Engineer: The target is a bacterial YCII-related domain-containing protein: MKYMLLLGADDETPEVDIAAECVAWSADLGARHLLAMGLYPPAEATTVRVRDGEVLVTDGPFAETKEQMGGVSVIECDSADEARKIAATHPWARYGMIEVRQLLG

The starting nanobody, numbered sequentially, is: EVQLVESGGGVVQPGGSLRLSCAASGFTISPLTMYWYRQAAGIERELIASIDDDGSTDYVDSVKGRFTISRDNSENTMYLQMNSLRAEDTGLYYCAAALGVGPRYIAPFLYWGQGTLVTVSS

Analyst: All structures and binding effects here are computed predictions, not experimental measurements.

Engineer: What does P103K+A107F do in the binder's CDR3 loop?

Analyst: It gives a far poorer predicted binder than the start, with no reliable pose. Binder P103 only grazes the target, whereas A107 nestles against target L7, G70 and W92. Phenylalanine may crowd that spot, though the mutations aren't separated.

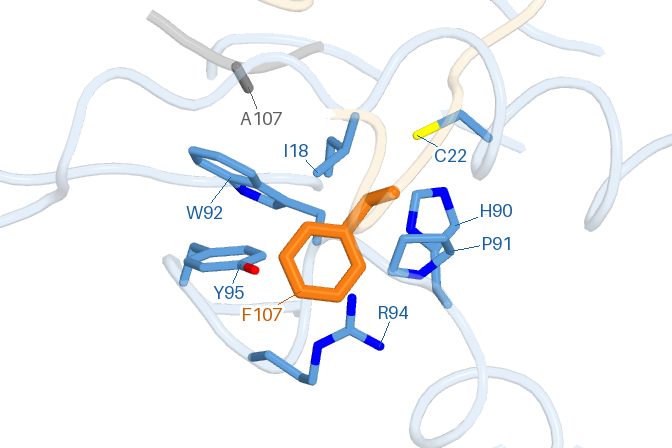
A107F overlaid on the earlier pose, with the old side chain gray, the new one orange, and target residues including I18, C22 and W92 blue. Here and below, any dashes link polar atoms that lie close in one sampled model; the discussion ignores those that don't recur across predictions.

Engineer: And A98V+Y105G, also in CDR3?

Analyst: This candidate is expected to be a weaker binder than the start. Originally, A98 rests on target helix residue A19, and Y105 brushes target Y40. The mutant can't be placed confidently, so the cause is unclear.

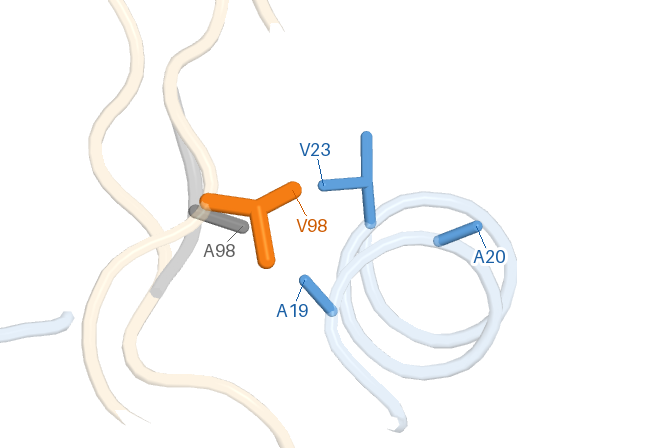
A98V overlaid on the earlier pose, beside target A19, A20 and V23.

Engineer: What about L99R+F109N in the same loop?

Analyst: It is a better predicted binder and becomes the best design so far. F109 lay against target strand residue G38; asparagine hydrogen-bonds to that backbone and contacts target M37, plausibly satisfying an exposed polar group. Position 99 still just grazes target A19. The pose also shifts: binder R45 and P108 gain target A27 and A19 respectively, while binder V101 loses its contacts with target E15, V16 and W92. Neither mutation earns sole credit.

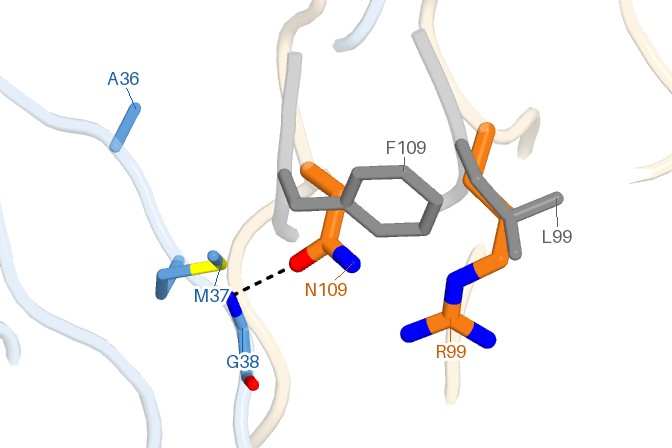
L99R+F109N near target A36, M37 and G38, with the old binder overlaid on the new pose.

Engineer: Carrying those forward, what does Y35M+A98I do?

Analyst: The result is a much poorer predicted binder, without a dependable pose. Y35, in CDR1, leans on target helix residue V23, with A98 close by. Losing the ring or adding branched bulk could spoil that fit.

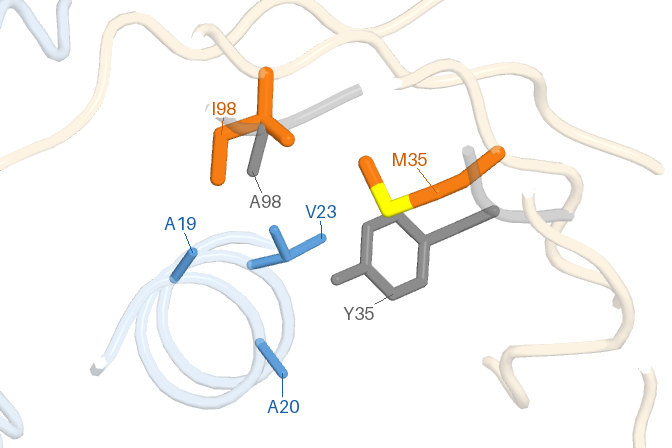
Y35M+A98I beside target A19, A20 and V23.

Engineer: How does Y105N+N109Y fare?

Analyst: It is expected to be a weaker binder than the best design so far. Position 105 stays peripheral. Tyrosine at 109 lies against target M37 and G38 but lacks asparagine's backbone hydrogen bond, a likely cost. Binder P108 also loses target A19.

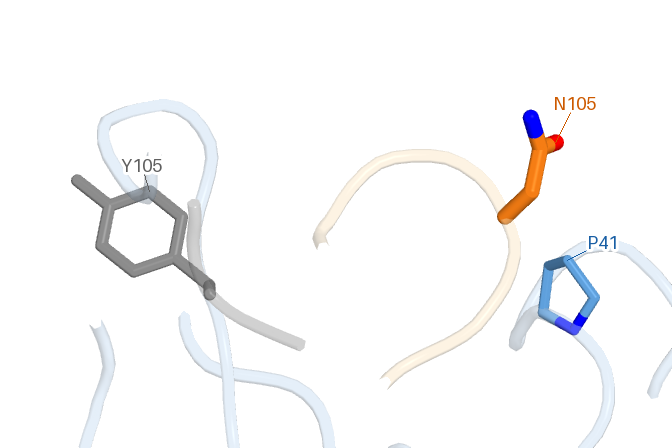
Y105N near target P41, with the old binder overlaid on the new pose.

Engineer: And R104I+L110Y in CDR3?

Analyst: That makes a far poorer predicted binder, with no trustworthy placement. Isoleucine cannot replace R104's hydrogen bond to the target T13 backbone. L110 fits against target C22, V23 and A36, where tyrosine may be too large.

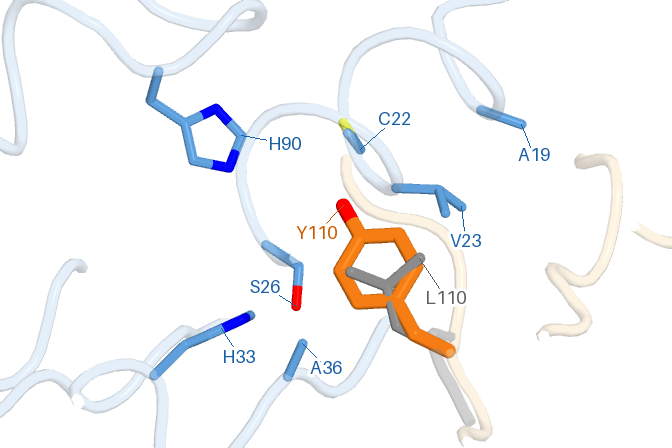
L110Y among target C22, V23, S26 and A36.

Engineer: What happens with V101R+L110D?

Analyst: A much weaker binder is expected, and its pose is unresolved. V101 only skims target D17, so the likelier problem is putting charged aspartate on L110's nonpolar patch.

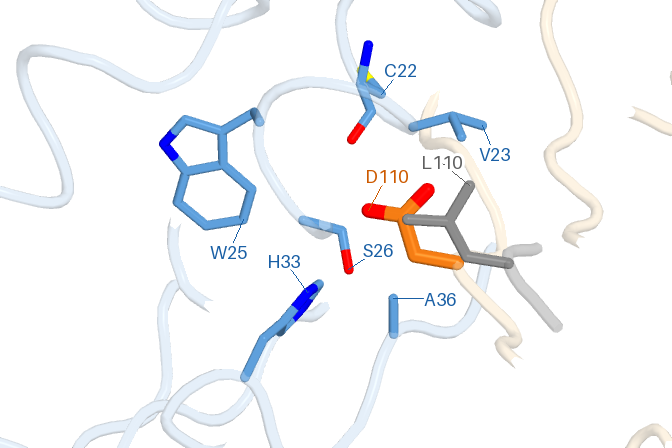
L110D among target C22, V23 and A36.

Engineer: How about Y35M+R104Y?

Analyst: It is a far poorer predicted binder and lacks a credible pose. It removes both the ring on target V23 and the arginine bonded to target T13; either could matter.

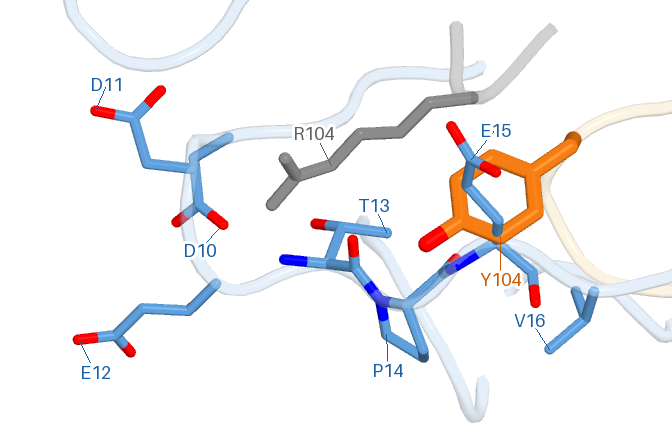
R104Y overlaid on the earlier pose, near target D11, T13 and E15.

Engineer: What does A107S+P108M change?

Analyst: Predicted binding is about level, so neither mutation is kept. Position 107 still touches the target lightly. Methionine retains P108's contact with target A19 but loses target C22, suggesting proline isn't essential.

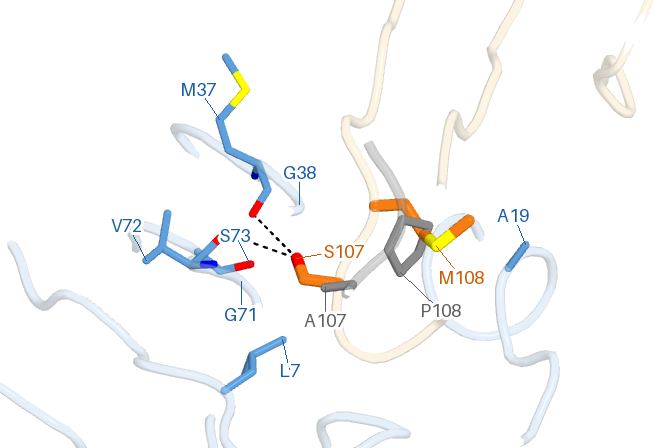
A107S+P108M near target L7, A19 and G38.

Engineer: And V101R+A107Q?

Analyst: It is expected to bind about equally well and isn't adopted. Position 101 remains marginal. Glutamine goes beyond alanine's light contacts, meeting target L7 and hydrogen-bonding to target S73, H90 and the M37 and V72 backbones. The cost of stripping water from its amide may cancel those gains.

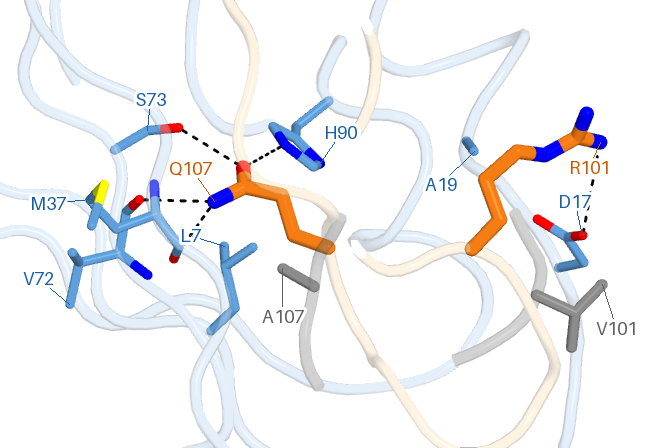
V101R+A107Q with target D17, M37, V72, S73 and H90.

Engineer: What comes of Y105G+I106F?

Analyst: This is a comparable predicted binder, leaving the best design so far unchanged. Position 105 grazes target L39 either way. I106 scarcely reached target G70, while phenylalanine settles against target A9, G70 and W92, without a net benefit for the pair.

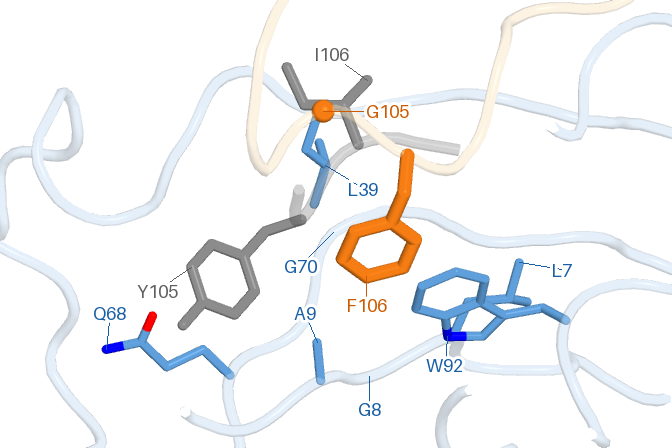
Y105G+I106F with target A9, L39, G70 and W92.

Engineer: What about A96Y+A107V?

Analyst: That candidate is expected to be a far weaker binder, with no convincing pose. A96, at the base of CDR3, sits near target V23, and A107 near the target's strands. Since 107 accommodates glutamine, crowding by tyrosine or valine's branching seems likelier than size alone at 107.

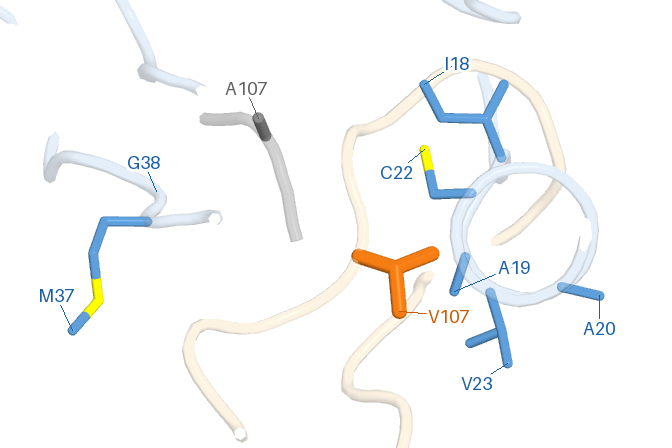
A107V overlaid on the earlier pose, near target C22, M37 and G38.

Engineer: And Y35M+P108W?

Analyst: It is a much poorer predicted binder that can't be positioned reliably. Both original residues touch the target helix, Y35 at V23 and P108 at A19 and C22. Y35M again accompanies a large drop, though never alone.

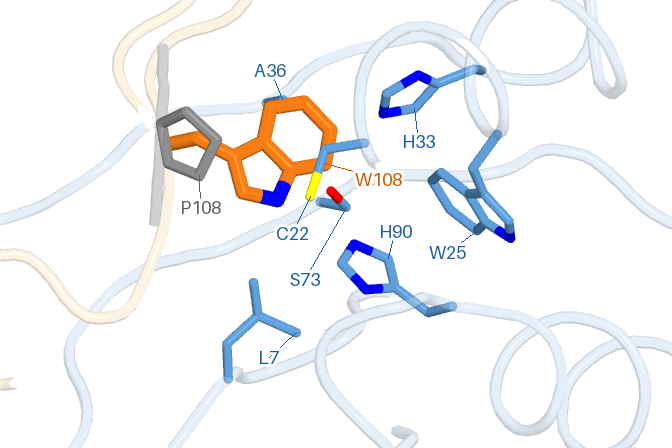
P108W near target L7, C22 and H90.

Engineer: How does A98V+P108W compare?

Analyst: Expected binding is essentially unchanged, and the pair isn't kept. Valine presses closer to target A19. Tryptophan reaches target L7, C22 and H90 and bonds backbone-to-backbone with target G38, but binder L110 loses target C22 and A36. This tolerance points toward Y35M as the previous candidate's problem.

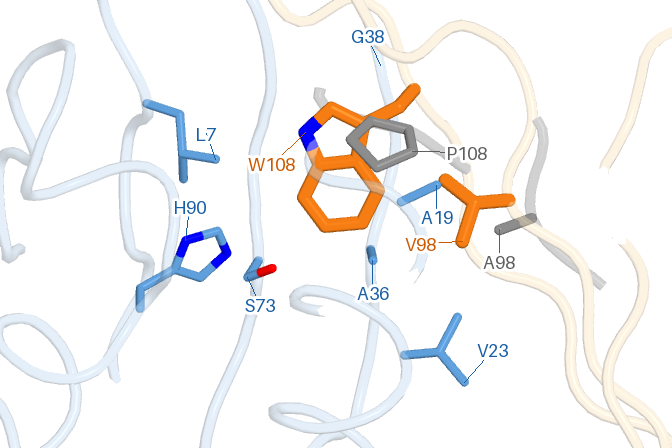
A98V+P108W with target L7, A19, G38 and H90.

Engineer: What does A98Y+Y105T give?

Analyst: It gives a far poorer predicted binder. Tyrosine leans on target A19, while position 105 loses its faint contact. Binder P108 loses target A19, and binder L110 trades target C22 and A36 for S26, suggesting the large ring displaces CDR3.

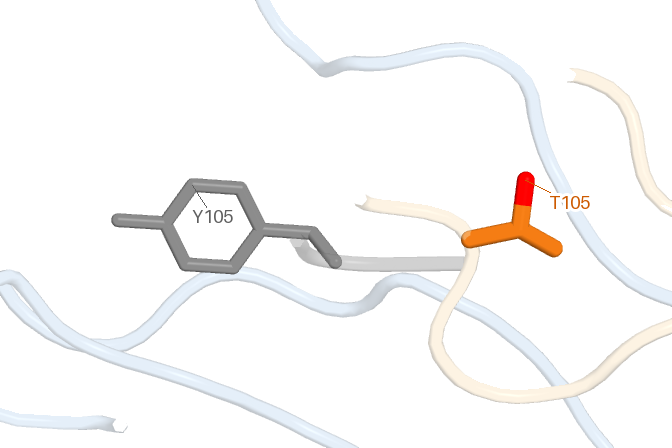
Y105T, with the old binder overlaid on the new pose and no target residue close enough to draw.

Engineer: And R104Y+N109F?

Analyst: This is expected to be a weaker binder. Hydrogen bonds to the target T13 and G38 backbones give way to glancing aromatic contacts, and binder R45 and P108 lose helix contacts. Polar side chains seem better suited here.

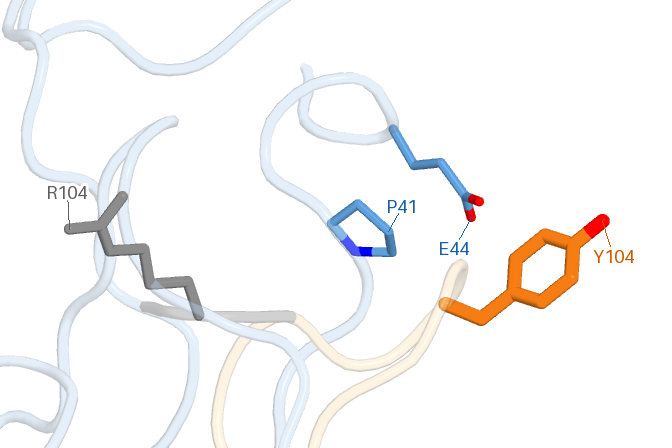
R104Y near target P41 and E44, with the old binder overlaid on the new pose.

Engineer: What happens with I106F+A107G?

Analyst: It is a similar predicted binder and isn't carried forward. Phenylalanine extends to target L7, G8, A9, G70 and W92, and glycine bonds to the target G38 backbone, while binder P108 loses target A19. The added contacts bring no clear advantage.

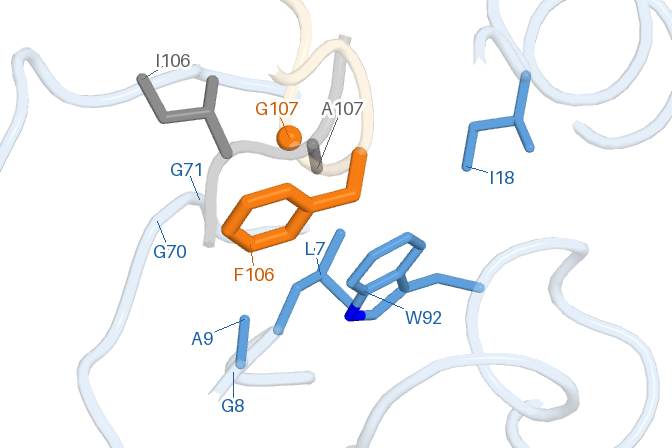
I106F+A107G near target L7, A9 and W92, with the old binder overlaid on the new pose.

Engineer: How about L32Y+I106M?

Analyst: A stronger binder is expected, making this the best design so far. Position 32, in CDR1, has no steady target contact before or after. Methionine expands isoleucine's light touch into packing against target L7, G8, A9, G70 and W92, although binder N109 loses target M37 and binder L110 loses target C22. Its flexibility may suit this nonpolar patch better than phenylalanine's rigidity, but L32Y could contribute indirectly.

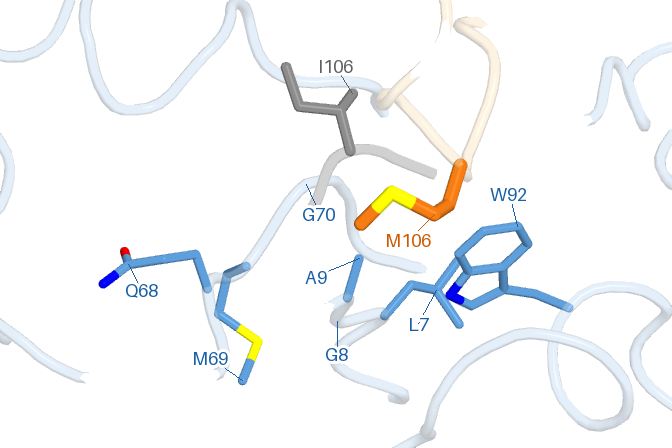
I106M near target L7, A9, G70 and W92, with the old binder overlaid on the new pose.

Engineer: Building on that, what does P103K+R104K do?

Analyst: It is a better predicted binder, and both mutations stay. Position 103 eases away from target E15. Where R104 now only grazed target D10 and D11, lysine hydrogen-bonds to the D11 backbone and rests against target T13. Extra positive charge may suit this acidic loop. Binder A107 also gains target W92, and binder P108 a backbone bond with target G38.

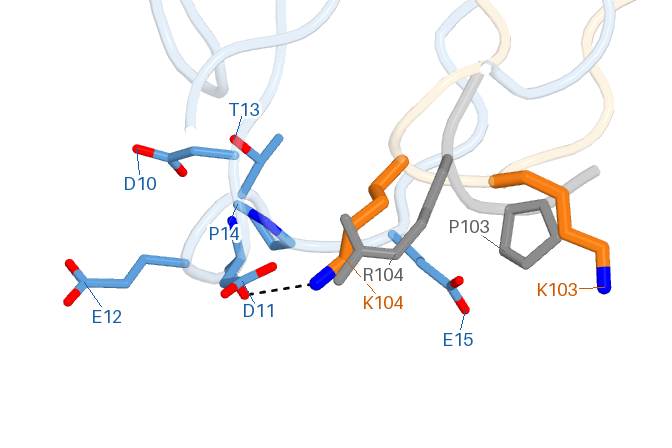
P103K+R104K beside target D10, D11, T13 and E15.

Engineer: Which design is best overall?

Analyst: The one carrying L32Y+L99R+P103K+R104K+I106M+F109N: EVQLVESGGGVVQPGGSLRLSCAASGFTISPYTMYWYRQAAGIERELIASIDDDGSTDYVDSVKGRFTISRDNSENTMYLQMNSLRAEDTGLYYCAAARGVGKKYMAPNLYWGQGTLVTVSS

It is a far better predicted binder than the start, with moderate confidence in its interface. In this model, binder M106 lies against target Y40 and P41, while binder Y105 covers target A9, D10, P42 and Q68, so methionine's exact seat is uncertain.

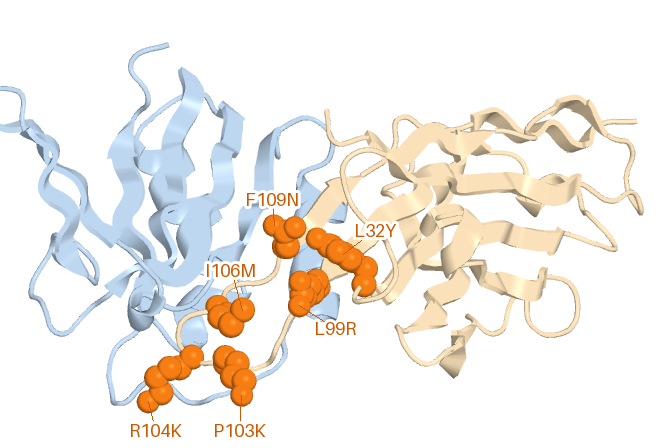
The final complex, with the target pale blue, the binder pale orange, and side chains differing from the start as orange spheres.

Engineer: What does this target want from a binder?

Analyst: The predictions favor aromatic binder residues Y35, Y37 and W112, plus leucine at 110, against the target helix around V23. In CDR3, they favor alanine and proline at 107 and 108 near target W92, though some replacements are tolerated, and asparagine at 109 for the target G38 backbone. Flexible, nonpolar methionine at 106 and lysines at 103 and 104 near the acidic loop are also favored, all on evidence from paired mutations.

They argue against methionine at binder position 35, tyrosine at 96, isoleucine or tyrosine at 98, phenylalanine or valine at 107, aromatics at 109, and aspartate or tyrosine at 110.